Interviewer: The target is a bacterial UPF0033 domain-containing protein: MAILDTRGKVCPFPLVDAKNFIQTLQSGEELEILFDCTQATETIPQWAAEEGHEVINFEVLGDAEWTIKLIKK

The starting design is a 93-residue minibinder: SHLERLKDMLRRFIENMSEYLGIPESIMEDRARRFLDKDPEPEFLLEVLDELIEDVKNNVNGLIPEEKREIAIDLIRMFKNTIRAEIRRIRNQ

Co-folded model of the target and the binder:
Amino acid sequence: MAILDTRGKVCPFPLVDAKNFIQTLQSGEELEILFDCTQATETIPQWAAEEGHEVINFEVLGDAEWTIKLIKK
Amino acid sequence: SHLERLKDMLRRFIENMSEYLGIPESIMEDRARRFLDKDPEPEFLLEVLDELIEDVKNNVNGLIPEEKREIAIDLIRMFKNTIRAEIRRIRNQ
Repeated sequence: MAILDTRGKVCPFPLVDAKNFIQTLQSGEELEILFDCTQATETIPQWAAEEGHEVINFEVLGDAEWTIKLIKK
Repeated sequence: SHLERLKDMLRRFIENMSEYLGIPESIMEDRARRFLDKDPEPEFLLEVLDELIEDVKNNVNGLIPEEKREIAIDLIRMFKNTIRAEIRRIRNQ
């Protein structure tokens, strides 16, 4: 499982980082993304759905912090 | 304050964009100071971002390689959408 921590970056950079990082992974690998920009709560799941990545978990970690776990298609 | 939040978002955007594109932060500084060094209405940030887009299109400063200009414009536009959403939240309070 890979972990990409994008906290501290403003939108759109968490999504940009996720798109770039997932290209380094193999099909079926898990990716956990940590982020603290609100728009990414919509844009990251939308991108994952568009690309066919499976969202297996999406949690609030604290005040304005989230984590999402994907399985790369 | 909401204005300080917007200023913080702009500072982080400049840093993140500079790191992502491998360009100096200084190329955006003059435009950014029009928002950062003043106490303007939040909506003025949208104007500053529009000016940054035009600077990239017109190759102001000459420091953004041609192959990165379209990506830079896209990033600024996406950030502008984020700022527009933040201003709506401010105005609805």

How does it sit?

Designer: Helices 1 and 4 cover a target loop and the adjoining helix. From helix 1, Arg12 and Phe13 touch target Val10, and Asn16 hydrogen-bonds to its backbone. Binder Phe13, Asn16 and Tyr20 gather around target Phe13. From helix 4, Leu75 meets target Phe13, Met78 meets Pro12, Phe79 meets Val10, and Thr82 meets Cys11 and Gln39. All structures and effects discussed here are computed predictions, plausible but untested.

Interviewer: Is Phe79Ile/Thr82Ile/Arg89Ala a weaker or stronger partner?

Designer: Much weaker, the model predicts. It finds no reliable binding position. Binder Arg89 has no stable contact to lose, so I suspect the changes facing target Val10, Cys11 and Gln39.

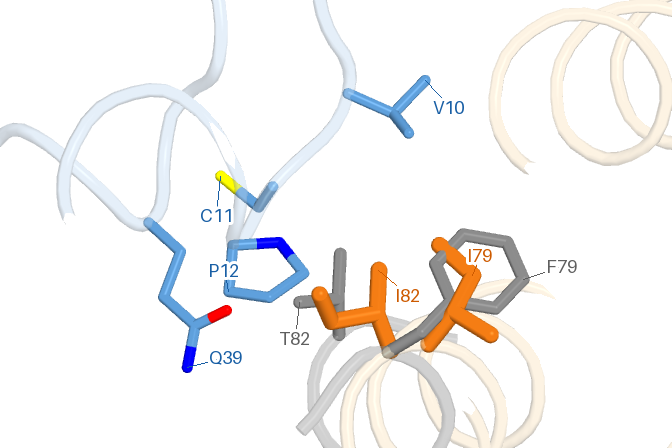
Phe79Ile and Thr82Ile near target Val10, Cys11, Pro12 and Gln39, with old side chains gray, new ones orange and target residues blue. The close-ups each come from a single predicted structure, whose polar contacts are dashed; the text follows the consensus of the predictions, so the two can differ.

Interviewer: Does Asn16Gln/Arg33Ser/Met78Glu gain or lose affinity?

Designer: It gains predicted affinity and becomes the parent for further mutations. Binder Gln16 hydrogen-bonds to the backbone of target Gly8 as well as Val10. Glu78 still touches target Pro12, Ser33 makes no lasting contact, and Phe79 eases off target Val10. Glutamine's longer reach may explain the gain, but it isn't tested alone.

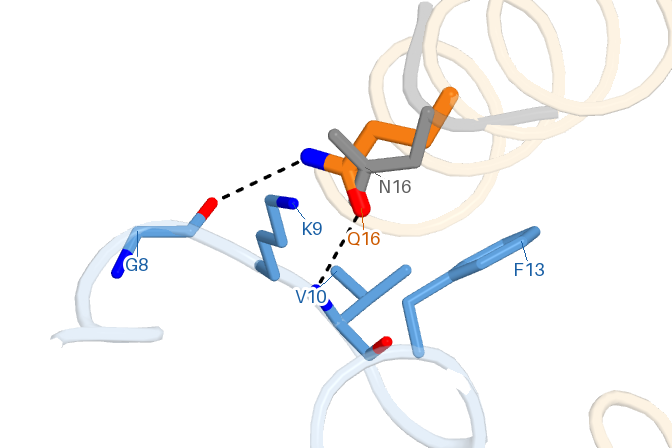
Asn16Gln beside target Gly8, Lys9, Val10 and Phe13.

Interviewer: Up, down or flat: how does Glu78Ile/Ala85Thr affect binding?

Designer: Sharply down, as modelled. Ile78 still meets target Pro12, Thr85 loses alanine's faint touch on target Gln39, and binder Tyr20 loses a hydrogen bond to target Asn20, while Phe79 regains Val10. These small shifts don't readily explain the drop.

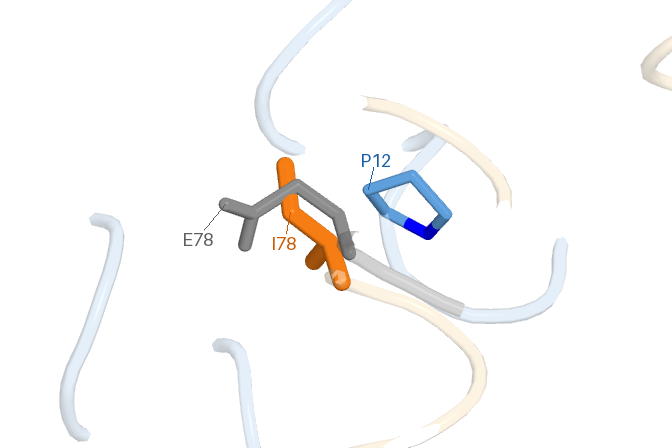
Glu78Ile beside target Pro12.

Interviewer: Any binding penalty from Leu75Trp?

Designer: None; it's a predicted bonus, and this becomes the parent. Leucine reaches only target Phe13, whereas tryptophan spans Pro12, Phe13 and Val16. Its broad ring probably covers this hydrophobic patch better. Binder Tyr20 also trades its hydrogen bond with target Asn20 for one with Lys9.

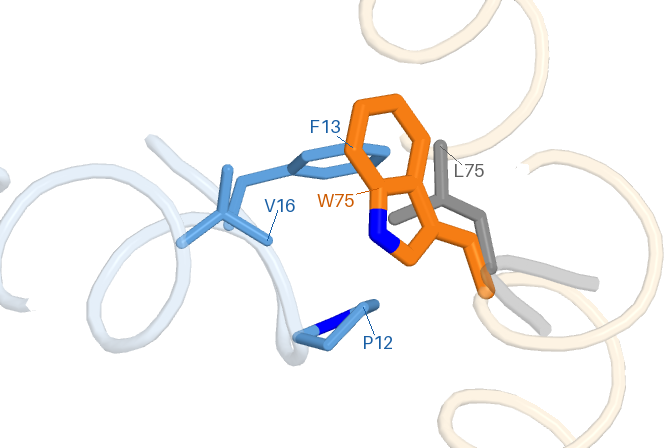
Leu75Trp with target Pro12, Phe13 and Val16.

Interviewer: Does Tyr20Asp make a weaker or stronger partner?

Designer: Far weaker, by prediction. Tyrosine lies against target Phe13 and Val16 and hydrogen-bonds to Lys9 and Asp17. Aspartate gives that up and puts a negative charge near Asp17, which likely repels it. Binder Gln16 also loses both backbone hydrogen bonds.

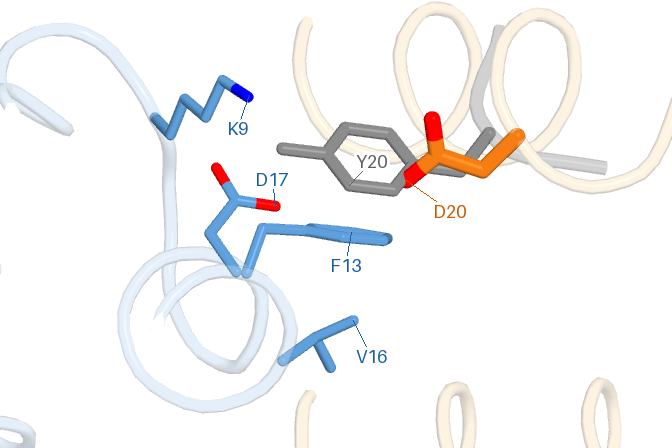
Tyr20Asp with target Lys9, Phe13, Val16 and Asp17.

Interviewer: Does Arg12Gln gain or lose affinity?

Designer: Neither; predicted affinity is about the same, and the parent keeps arginine. Both side chains rest on target Val10, suggesting that this contact doesn't need a charge.

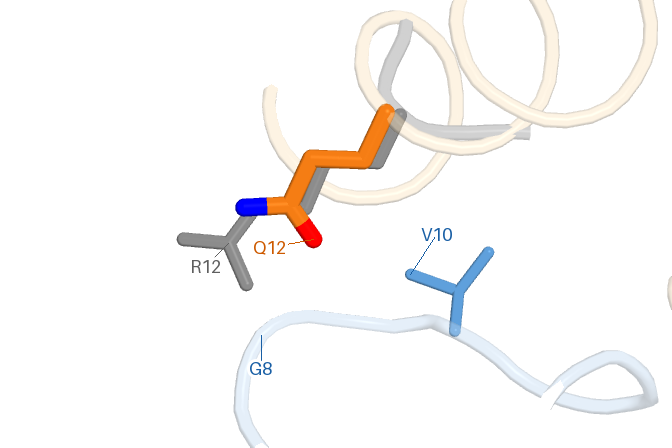
Arg12Gln near target Gly8 and Val10.

Interviewer: Up, down or flat for Gln16Ile/Thr82His?

Designer: Far down in the model, with no dependable placement. Isoleucine's side chain cannot hydrogen-bond to the target backbone, and histidine may crowd target Cys11 and Gln39. Either could be responsible.

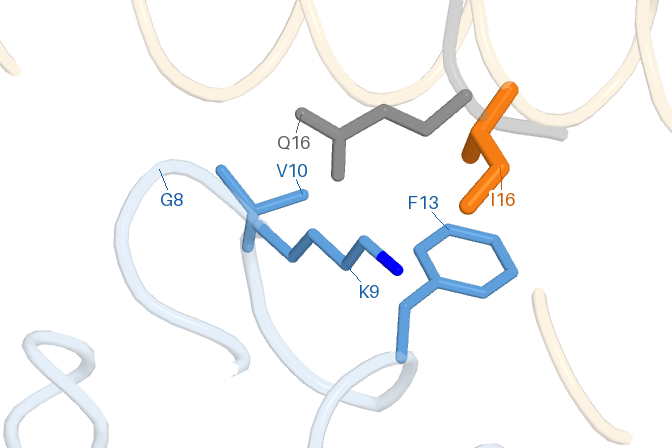
Gln16Ile, laid onto the parent's pose, with target Gly8, Lys9, Val10 and Phe13.

Interviewer: Any penalty from Tyr20Asp/Thr82Val?

Designer: Yes, a large predicted one, and the complex is too uncertain to read contacts from. Asp20 is already damaging alone, so this says little about valine.

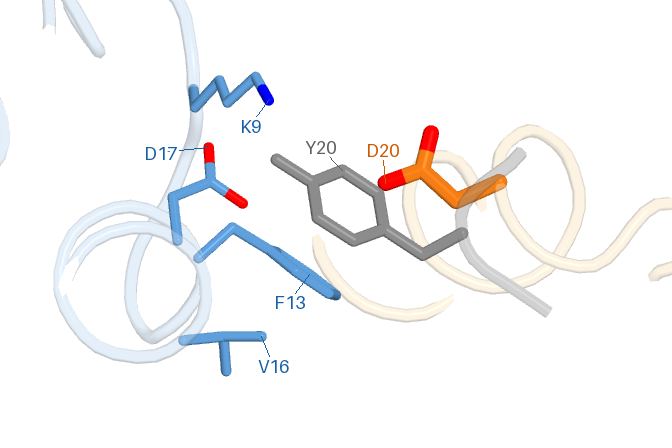
Tyr20Asp near target Lys9, Phe13, Val16 and Asp17.

Interviewer: Is the Phe79Ser variant weaker or stronger?

Designer: Much weaker, the model suggests, and it finds no convincing fit. In the parent, Phe79 only grazes target Val10, Cys11 and Pro12. The ring may instead support the binder's own helix packing, so light contact needn't mean a residue is dispensable.

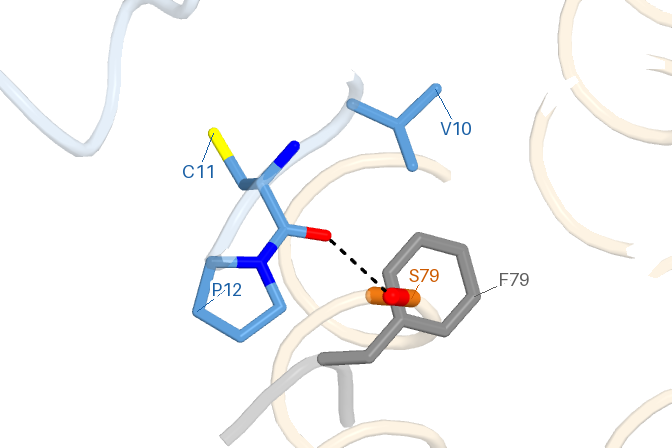
Phe79Ser with target Val10, Cys11 and Pro12.

Interviewer: Does Ile73Val/Thr82Ser gain or lose affinity against the parent?

Designer: It gains in the prediction, and both mutations carry forward. Ser82 keeps target Gln39 but releases Cys11, while position 73 has no persistent target contact either way. Binder Phe79 settles onto target Val10, and binder Phe13 leaves Pro12. The smaller serine may let the helix seat better, though Val73 could contribute indirectly.

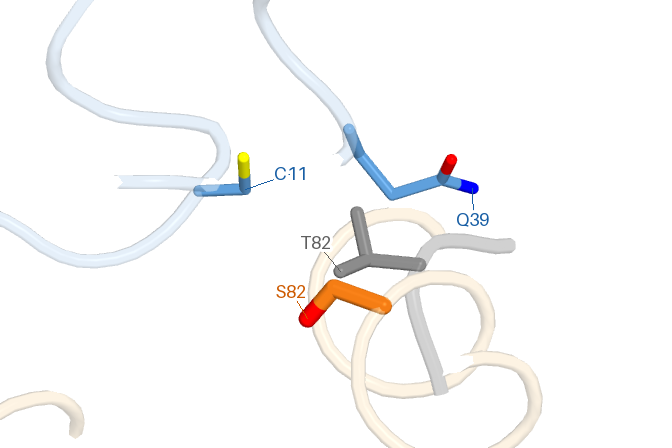
Thr82Ser beside target Cys11 and Gln39.

Interviewer: Is binding up, down or flat with Phe13Val/Ser82His?

Designer: Steeply down, as computed. Binder Val13 keeps target Val10 but no longer reaches target Phe13. His82 touches target Cys11 and Cys37 as well as Gln39, yet touching more needn't mean fitting better. Lost aromatic packing, crowding or both may be the cause.

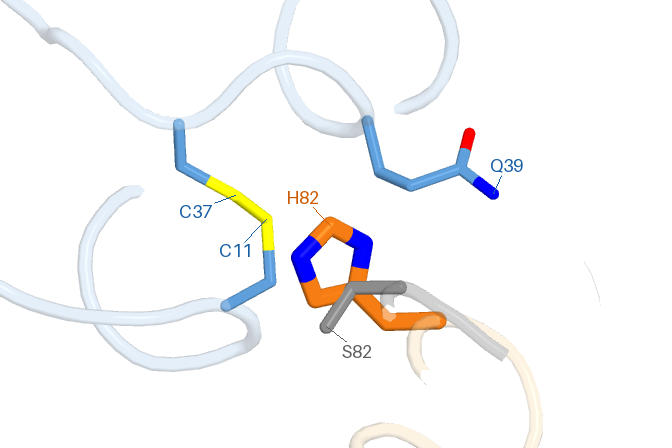
Ser82His with target Cys11, Cys37 and Gln39.

Interviewer: Any penalty from Gln16Tyr/Tyr20Trp/Arg89Asp?

Designer: Yes, a heavy one is predicted, with no trustworthy bound arrangement. Larger rings replace two hydrogen-bonding residues of helix 1, and the arginine that now touches target Thr38 becomes acidic. Their effects can't be separated.

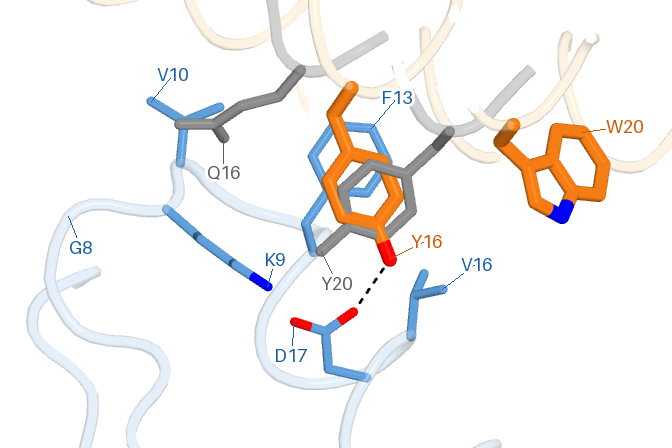
Gln16Tyr and Tyr20Trp with target Gly8, Lys9, Val10, Phe13, Val16 and Asp17.

Interviewer: On the current parent, is Tyr20Asp alone weaker or stronger?

Designer: Again far weaker in the model. Aspartate touches target Phe13, and binder Met9 picks up target Val10, but tyrosine's hydrogen bonds are gone. Repulsion from target Asp17 probably adds to the cost.

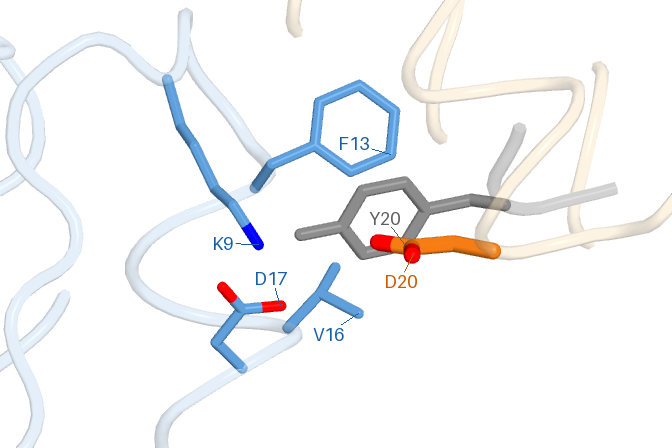
Tyr20Asp among target Lys9, Phe13, Val16 and Asp17.

Interviewer: Does Met17Phe/Phe79Trp gain or lose affinity?

Designer: It loses predicted affinity, though less severely. Phe17 makes fuller contact with target Phe13 than methionine does, and Trp79 keeps target Val10, but binder Arg89 leaves target Thr38. The added bulk may shift helix 4.

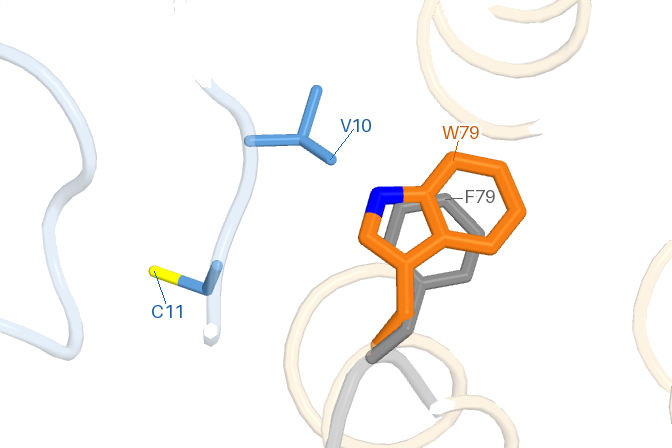
Phe79Trp beside target Val10 and Cys11.

Interviewer: Up, down or flat with Met17Ile/Phe79Thr?

Designer: Far down, by prediction. Ile17 loses methionine's slight contact with target Phe13, and Thr79 leaves target Val10, merely brushing Pro12. That fits a need for phenylalanine at 79, although Ile17 may share the blame.

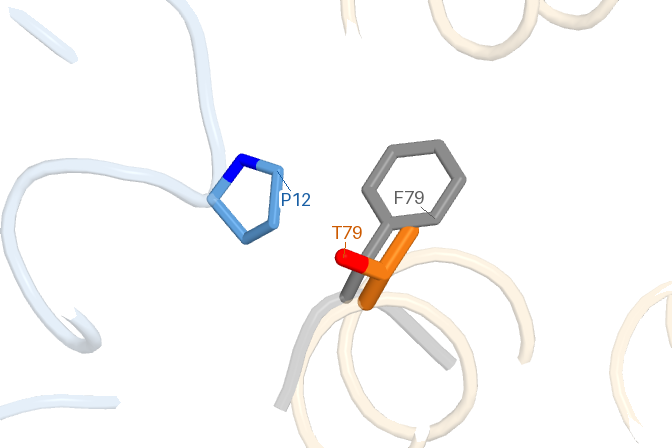
Phe79Thr near target Pro12, with the parent laid onto the variant's pose.

Interviewer: Any binding penalty from Phe13Ile/Tyr20Lys?

Designer: Yes, a large computed penalty. Binder Ile13 still touches target Val10 and Phe13, and Lys20 forms a salt bridge with target Asp17. However, the contacts from position 20 to target Lys9 and Val16 disappear. A matched charge apparently can't make up for removing both rings.

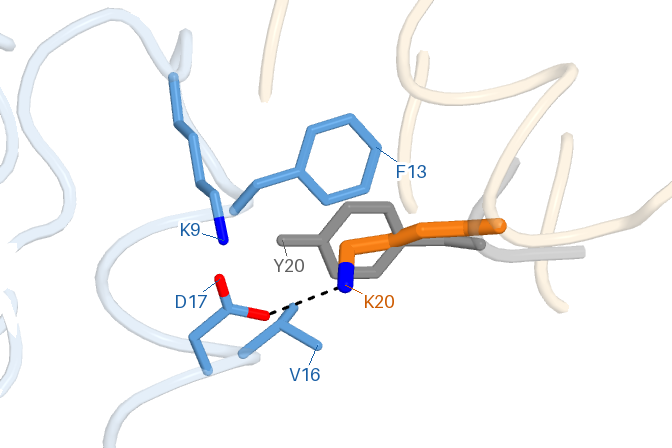
Tyr20Lys with target Lys9, Phe13, Val16 and Asp17.

Interviewer: Is Tyr20Trp/Trp75Phe/Arg89Phe a weaker or stronger partner?

Designer: Much weaker, as predicted. Trp20 retains packing but lacks tyrosine's hydrogen bonds to target Lys9 and Asp17. Phe75 meets the same patch with a smaller ring, and Phe89 loses target Thr38. The missing hydrogen bonds are one plausible cause among these.

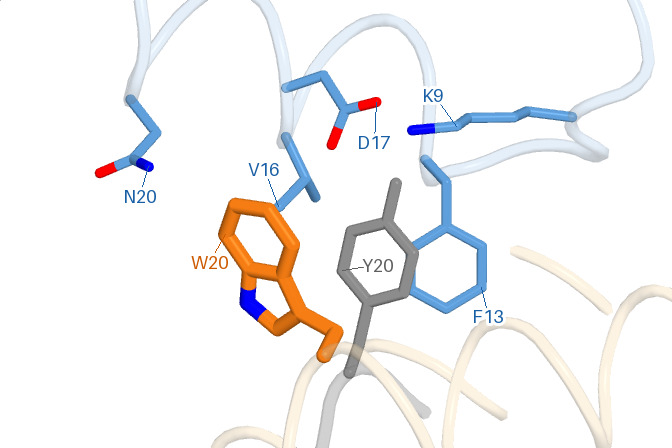
Tyr20Trp with target Lys9, Phe13, Val16, Asp17 and Asn20.

Interviewer: Does Val60Ala/Glu78Met gain or lose affinity?

Designer: Neither; modelled affinity is roughly conserved, so the parent stays. Binder position 60, in a loop, has no regular target contact, and methionine rests on target Pro12 as glutamate does. The charge at 78 therefore seems unnecessary.

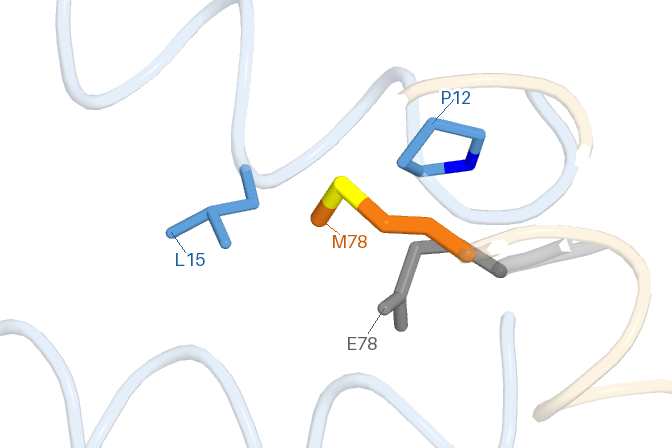
Glu78Met near target Pro12 and Leu15.

Interviewer: Which design comes out best overall?

Designer: The one carrying Asn16Gln/Arg33Ser/Ile73Val/Leu75Trp/Met78Glu/Thr82Ser. It is predicted to bind far better than the start, with a confidently modelled interface.

Its sequence is: SHLERLKDMLRRFIEQMSEYLGIPESIMEDRASRFLDKDPEPEFLLEVLDELIEDVKNNVNGLIPEEKREIAVDWIREFKNSIRAEIRRIRNQ

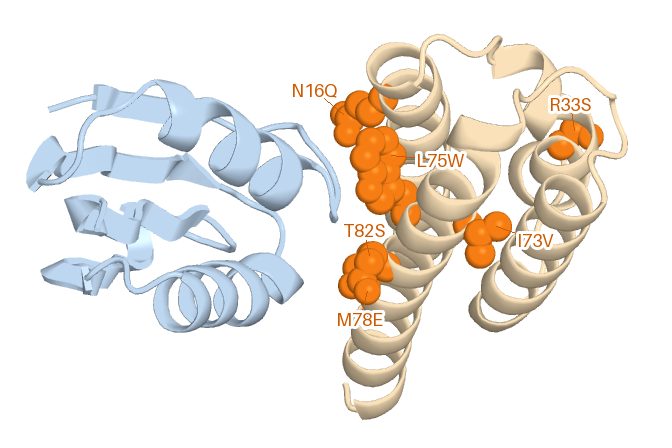
The final complex, with the target pale blue, the binder pale orange and side chains that differ from the start as orange spheres.

Interviewer: What does this target want from a binder?

Designer: The predictions favor aromatic cover over target Val10, Pro12, Phe13 and Val16, bordered by hydrogen bonds. The clearest evidence, from single mutations, supports binder Trp75 across the hydrophobic patch, Phe79 beside target Val10, and Tyr20, which combines ring packing with hydrogen bonds to target Lys9 and Asp17.

Combined mutations suggest, less firmly, keeping binder Phe13 against the target's own Phe13, Gln16 to reach the backbone of target Gly8 and Val10, and a small, polar Ser82 beside target Gln39. Binder positions 12 and 78 appear to accept long, flexible side chains, charged or neutral.

The predictions argue most directly against aspartate at binder position 20, next to target Asp17, and against shrinking Phe79 to serine. Variants with lysine or tryptophan at 20, isoleucine at 78, tryptophan at 79, or bulkier residues at 82 also fare poorly, though always alongside other mutations.